The target is the glucose-inducible SAM-dependent methyltransferase Rrg1 from leotiomyceta.

Target sequence: MVVDCMTRSFQVPRGSDVPLEIKIAEPALRAQGLSLTTWTSSFVLASLLHKLPVEFPPSSSPIQVLELGAGTGLVGLTAAALWNVPVVLTDLAPIVPGLAGNVKLNDSLVKDRVRCGSLDWAAPHNLTLQTGETYSADTSKAWLILAADTVYSEEHPELLSKAILRWLDRGSSSRVILTYPLRVAYLDQIRQLWELLEAGGLEAIQEGREQASADDWDDEGLCEWSVWAWKRIQENGE

Starting nanobody (VHH), numbered sequentially: QVQLQESGGGLVQAGGSLRLSCAASGNISLLRFMGWYRQAPGKEREFVAAIFYEGDTLYADSVKGRFTISRDNAKNTVYLQMNSLKPEDTAVYYCASIKRDYWGQGTQVTVSS

This is the structural model for those sequences.
Amino acid sequence: MVVDCMTRSFQVPRGSDVPLEIKIAEPALRAQGLSLTTWTSSFVLASLLHKLPVEFPPSSSPIQVLELGAGTGLVGLTAAALWNVPVVLTDLAPIVPGLAGNVKLNDSLVKDRVRCGSLDWAAPHNLTLQTGETYSADTSKAWLILAADTVYSEEHPELLSKAILRWLDRGSSSRVILTYPLRVAYLDQIRQLWELLEAGGLEAIQEGREQASADDWDDEGLCEWSVWAWKRIQENGE
Amino acid sequence: QVQLQESGGGLVQAGGSLRLSCAASGNISLLRFMGWYRQAPGKEREFVAAIFYEGDTLYADSVKGRFTISRDNAKNTVYLQMNSLKPEDTAVYYCASIKRDYWGQGTQVTVSS
């Protein structure tokens, strides 16, 4: 087994304080010939988190923050450090070992607040932690769902929206935060995702754009972020 | 609900210019990401340009450097300045609310050689 252990430090804003330092190793994806792979939209989302007025009411749920498609884990590690809450990072099973390595690299910062596991959006009912422990979307919900750089195929709007709608807690303070690069080729998929989330009962309550790179004139340099909440429930369940 | 009305289409010689307008009314929250698509006969509708309320823009590669999108937020109007027009730009141009399924009726642009 050959592990290509390149470790990067990301300086993530947290307001007027010294930035958070998050350490990321990208060994497995680099060994597979993938690009250097803390994606621009992941850094945009991580850098945004400190600006968001997120509240975590008391809960017996083992999951407060759920990251879908966590990749190297930058966003969810930032959330754990910033908000001091339990975070579960998920991706497909082949990604999870590298993700777990990144959790360990940040142990002094996040301690035991971060766990990781597999969640396949095509079968989104359960997630399986690296320890083998399983949670069901029927009994364990997240107050906050984070997803960065998750809209780049025709399948993703259906798969992602289904996972979001299954795992998001129904509380009025529950949020989904999405980022993705604005690519002309995927504008239809972005529109479909928005339609599916709205049909499922969510509405975008904030949105914005961030220019993440100035290296060239690539559409991937402009990222969109959005914050979603359940539509007002008071007419139906007061 | 949203209503979108295009204007400014017509016949123009190659190398010429046209300016399209799209007047929008209705729920402002649905009008924040607006733009233009076009459809030539026998072809699929294709993206041309878009603009956010805050002024960020996005262009198809085929029109970069020739077309400029702008908006007047006080009038809820989006403009497409089309310069250096080519016969390949001939199409019906549709104004749209990009992340929503709201469309204008279209305006014909014909570029003669």

None of these binders was made or assayed; all structures and binding effects are computed predictions.

For the design carrying F33Y/F52D/E54Y, predicted association with the target is strongly disfavored relative to the starting nanobody, which remains the current lead. In the lead, binder F33 (CDR1) rests on target L187, F52 (CDR2) lies against target L182, R209 and E224, and E54 forms a salt bridge with target R209. The variant cannot be placed reliably. Putting a carboxylate near target E224 while removing the salt bridge may be costly, but the replacements are not separated.

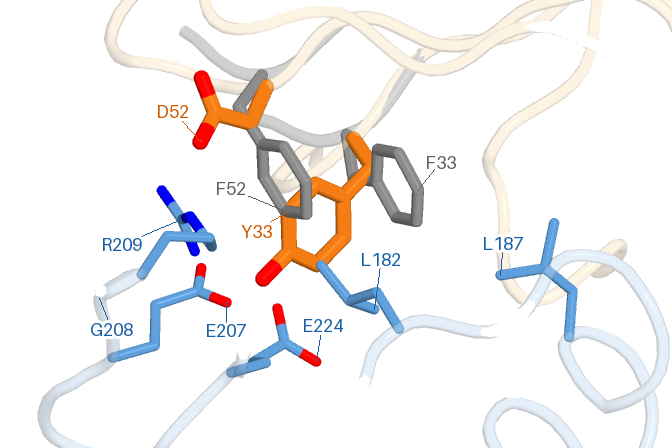
F33Y and F52D laid onto the earlier pose near target L182, L187, R209 and E224, with old side chains gray, new ones orange and target residues blue. Only one of the repeated predictions is pictured each time, with dashes for its possible hydrogen bonds; the text follows the consensus of the predictions, so the two can differ.

L58R appears highly detrimental to predicted binding and is dropped. Binder L58 (CDR2) sits against target V184 and L187, and no dependable complex emerges with arginine. This nonpolar patch probably compensates poorly for desolvating a charge.

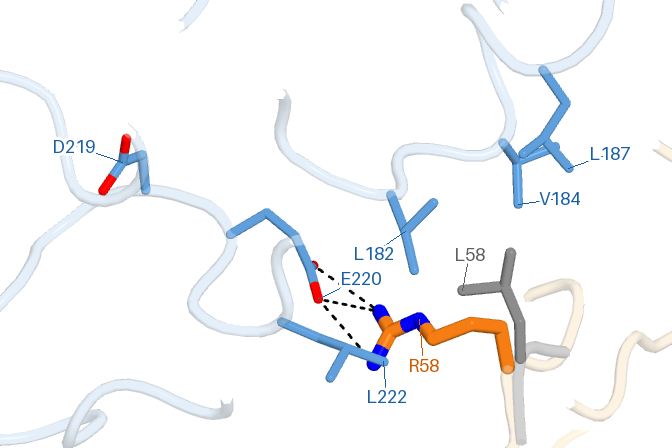
L58R with target L182, V184, L187 and L222.

D56W/K99I is predicted to be strongly affinity-reducing and is not kept. Binder D56 only grazes target R209 and L222, whereas W56 packs against target Q211 and L222. In CDR3, I99 retains the lysine's contacts with target I190 and W194 but loses its salt bridges to E207 and E224. Binder R32 and F52 also lose their respective contacts with those two acids. The added packing seemingly cannot make up for leaving the acidic pair unattended.

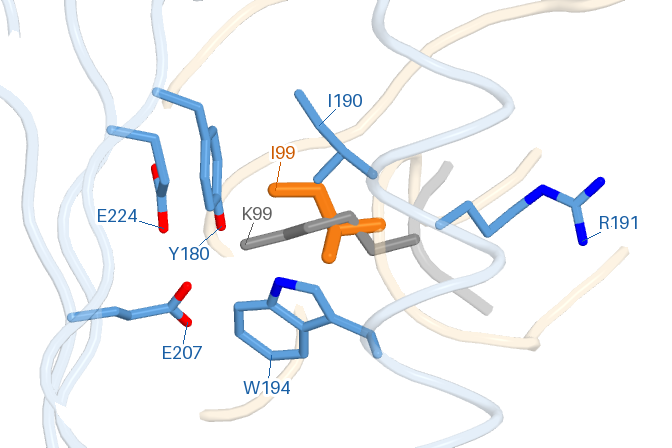
K99I with target I190, W194, E207 and E224.

With R32N/R100Y, modelled association is favored, and this design becomes the current lead. Binder R32 pairs with target E207 but lies near the like-charged R209, while binder R100 pairs with target E198. Both salt bridges give way to glancing contacts, N32 with target E207 and Y100 with target W194 and E198. Binder K99 leaves target I190, and binder D101 no longer sits near target E195. Relief of charge repulsion may contribute, though the sparse new contacts do not explain the gain.

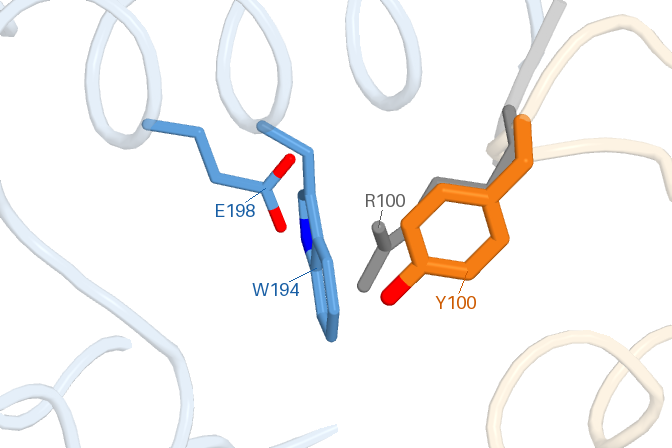
R100Y with target W194 and E198.

F52Y/K99W/D101W appears inconsequential for computed binding, so the lead stands. Binder Y52 keeps the phenylalanine's packing and adds a hydrogen bond to target E224. W99 trades the lysine's salt bridges for a hydrogen bond to target E207 and packing across L187, I190, R191, W194 and E224. Binder W101 lies on target R191, as the aspartate does. Elsewhere, binder D56 swaps target L222 for a salt bridge with R209, and binder L58 gains target V184 and L187. The gains may simply offset the lost ion pairs.

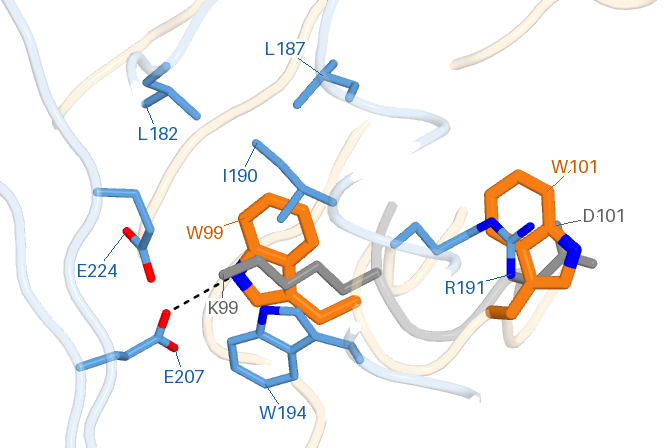
K99W and D101W with target L187, R191, W194, E207 and E224.

The prediction for I98W/K99V is sharply affinity-reducing, and the pair is discarded. In the lead, binder I98 only brushes target R191, while K99 reaches target W194, E207 and E224. The variant has no trustworthy placement. Valine cannot form the lysine's salt bridges, and the neighboring tryptophan may crowd the interface.

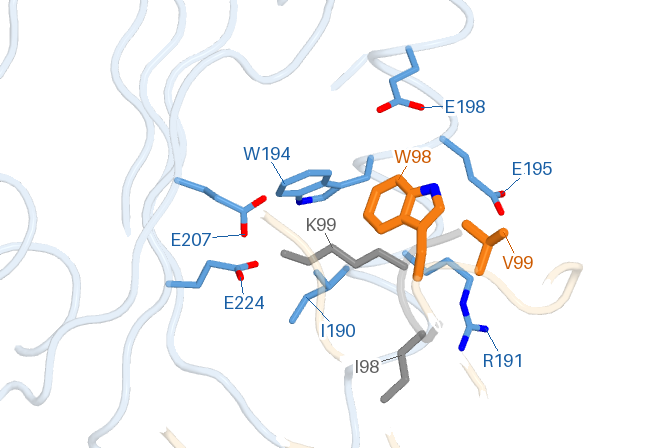
I98W and K99V laid onto the earlier pose near target R191, W194, E207 and E224.

For L58K/K99M, predicted association falls far below that of the current lead, which is retained. Binder L58, now resting on target L182, acquires a charge, while position 99 loses the charge that pairs with target E207 and E224. The new contacts are uncertain, but the result echoes L58R, and either replacement could be responsible.

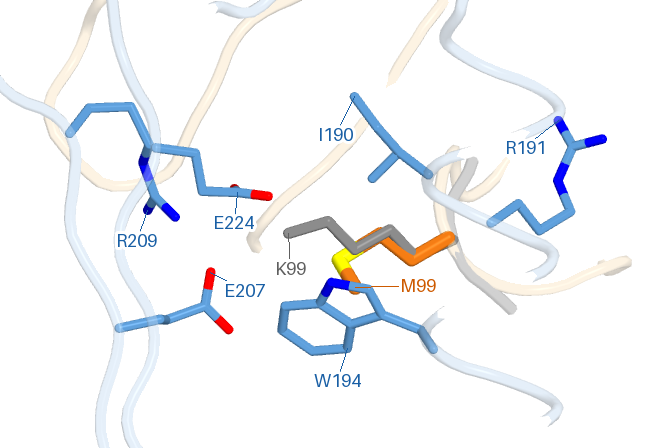
K99M laid onto the earlier pose near target W194, E207 and E224.

F33I/E54L/I98Y appears very harmful to modelled binding and is set aside. It removes the binder's aromatic ring from target L187, takes away the carboxylate paired with target R209, and adds bulk near target R191. No reliable geometry is available to apportion the loss.

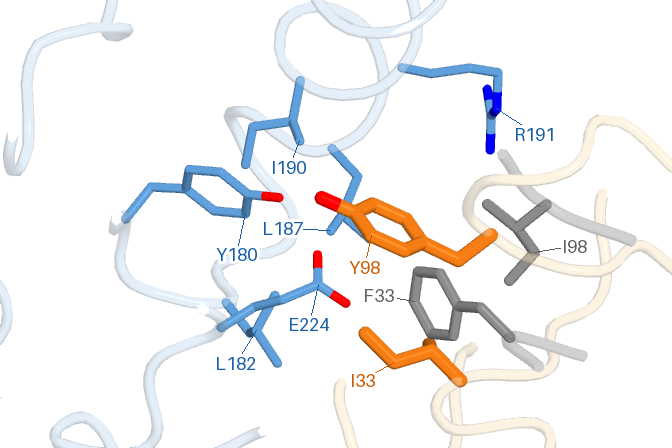
F33I and I98Y with target L182, L187, I190 and R191.

L58F/D101N is computed to be strongly affinity-reducing, leaving the lead unchanged. Binder L58 and D101 lie against target L182 and R191, respectively, and the variant finds no well-defined binding mode. Phenylalanine may fit the leucine's site poorly, or the aspartate's charge may matter beside the arginine.

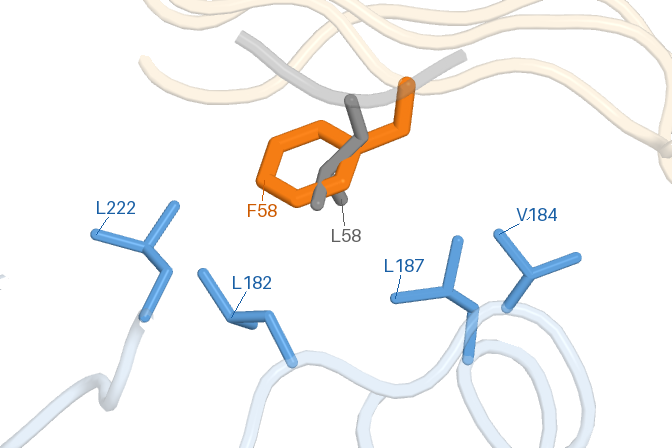
L58F with target L182, V184, L187 and L222.

For the binder carrying K99Q, predicted association is disfavored relative to the current lead, and lysine stays. Q99 still touches target W194 but forms neither salt bridge with target E207 and E224, while binder L58 picks up target L222. This single replacement suggests that contact with W194 is insufficient unless the nearby acids are also engaged.

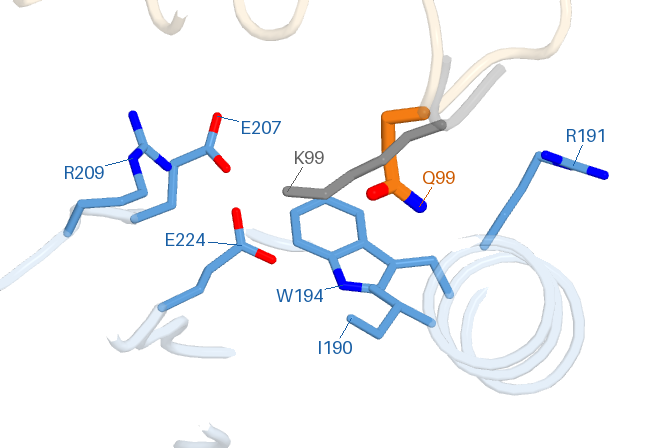
K99Q with target W194, E207, R209 and E224.

F33E/F52W/K99V appears severely detrimental to predicted binding and is not adopted. Its position on the target is unresolved. Judging from the lead, it puts a charge against target L187, enlarges the ring lying on target L182, R209 and E224, and removes the salt bridges of binder K99.

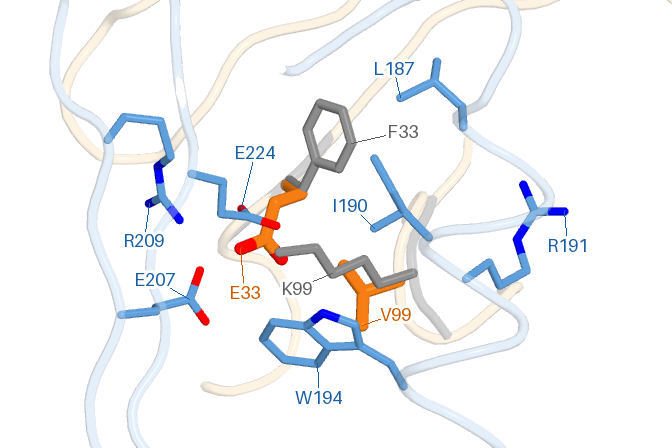
F33E and K99V laid onto the earlier pose near target L187, W194, E207 and E224.

K99H is predicted to be affinity-enhancing and joins R32N/R100Y in the current lead. Histidine gives up the lysine's salt bridges but keeps target W194, and both packs against and hydrogen-bonds to target E224. Binder N32 settles against target E207, F33 gains target L182, and framework Y37 hydrogen-bonds to target D188, while binder D56 leaves target L222. A compact, largely neutral ring plausibly satisfies E224 without the repulsion between lysine and target R209.

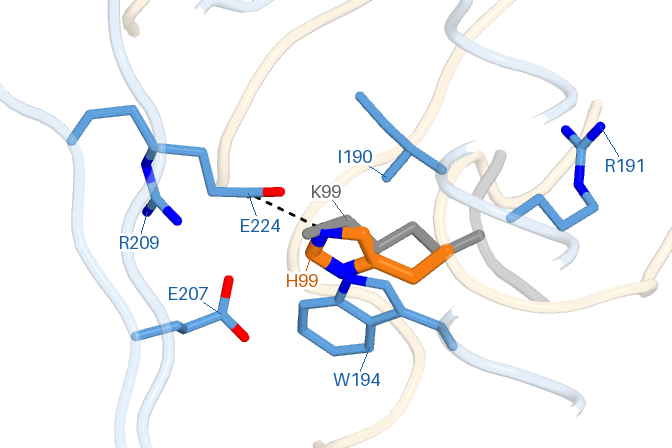
K99H with target W194, E207, R209 and E224.

With S29F/L30K/Y100W, computed association is favored over the current lead, and all three replacements are carried forward. Binder position 29 makes no persistent contact before or after. K30, unlike the leucine, reaches the target through a salt bridge with E198. Binder Y100 by now packs against target W194 and E198, with a backbone hydrogen bond to R191; W100 keeps these and extends to target E195 and W228. Binder F33 loses target L182. Both the ion pair and the broader ring may help, but neither is isolated.

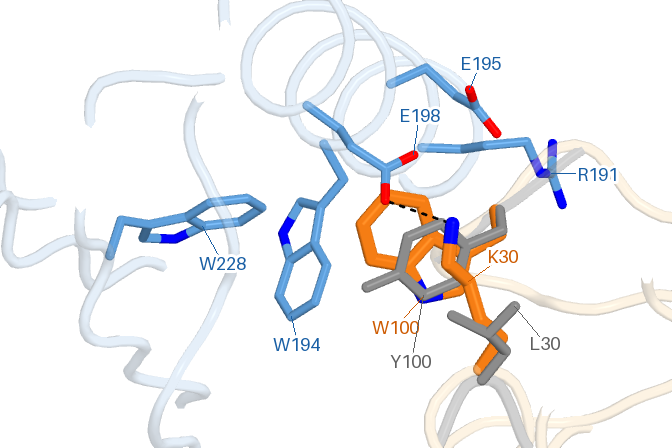
L30K and Y100W with target R191, W194, E195, E198 and W228.

D56Y/S97G appears detrimental to modelled binding and is dropped. Binder Y56 packs against target R209 and L222, which the aspartate only skims, and G97 preserves the backbone hydrogen bond to target R191. However, binder N32, Y37 and W100 lose target E207, D188 and W228, respectively, and binder D101 approaches the like-charged target E195. Added bulk or a looser CDR3 may shift the interface.

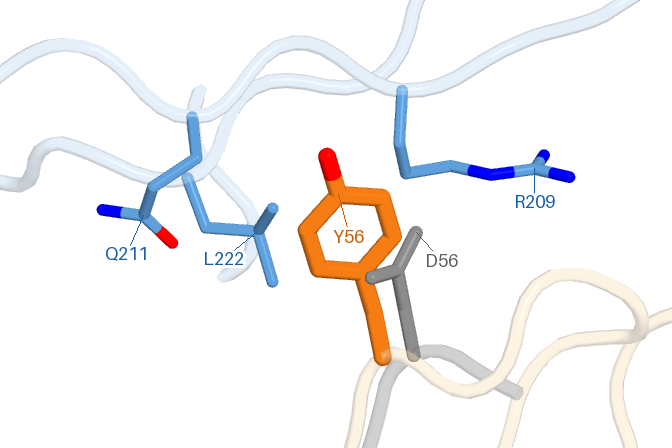
D56Y with target R209, Q211 and L222.

The prediction for Y59F/H99S is strongly affinity-reducing, so the lead holds. Either ring at binder position 59 makes only marginal contact with target V184. S99 keeps target W194 but loses the histidine's packing and hydrogen bond with target E224, and binder W100 loses target E195. New contacts from binder F29 to target A204 and E207, and from binder D56 to target L222, do not compensate. Losing E224 is the likelier cause, although H99S is not tried alone.

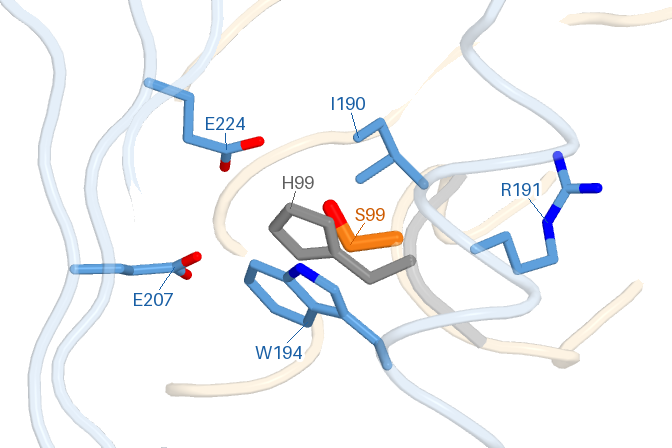
H99S with target W194, E207 and E224.

The best design overall carries S29F/L30K/R32N/K99H/R100W. Its interface is modelled with confidence, and it is predicted to bind far better than the starting nanobody.

Final sequence: QVQLQESGGGLVQAGGSLRLSCAASGNIFKLNFMGWYRQAPGKEREFVAAIFYEGDTLYADSVKGRFTISRDNAKNTVYLQMNSLKPEDTAVYYCASIHWDYWGQGTQVTVSS

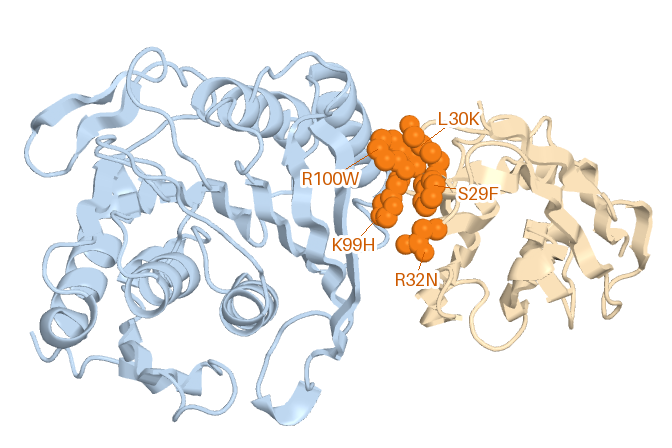
The whole final complex, with the target pale blue, the binder pale orange and side chains that differ from the start as orange spheres.

The predictions favor a binder whose CDR3 covers the target helix around R191 and W194 and reaches the adjacent strand residue E224. Binder position 99 does best when it engages both W194 and E224: histidine is preferred, lysine is serviceable, and tryptophan is tolerated in combination. A broad aromatic at binder 100, a lysine at 30 facing target E198, and a neutral polar residue at 32 beside target E207 are also favored, each as part of a combined change. Binder positions 97, 98 and 100 hold target R191 through backbone hydrogen bonds, supported by framework Y37.

The favored designs keep binder F33, F47, F52 and L58 on the nonpolar patch of target L182, V184 and L187, with binder E54 paired to target R209. The predictions argue against placing charges on that patch, using aliphatic residues, serine or glutamine at binder 99, or adding peripheral packing at binder 56 at the expense of central contacts.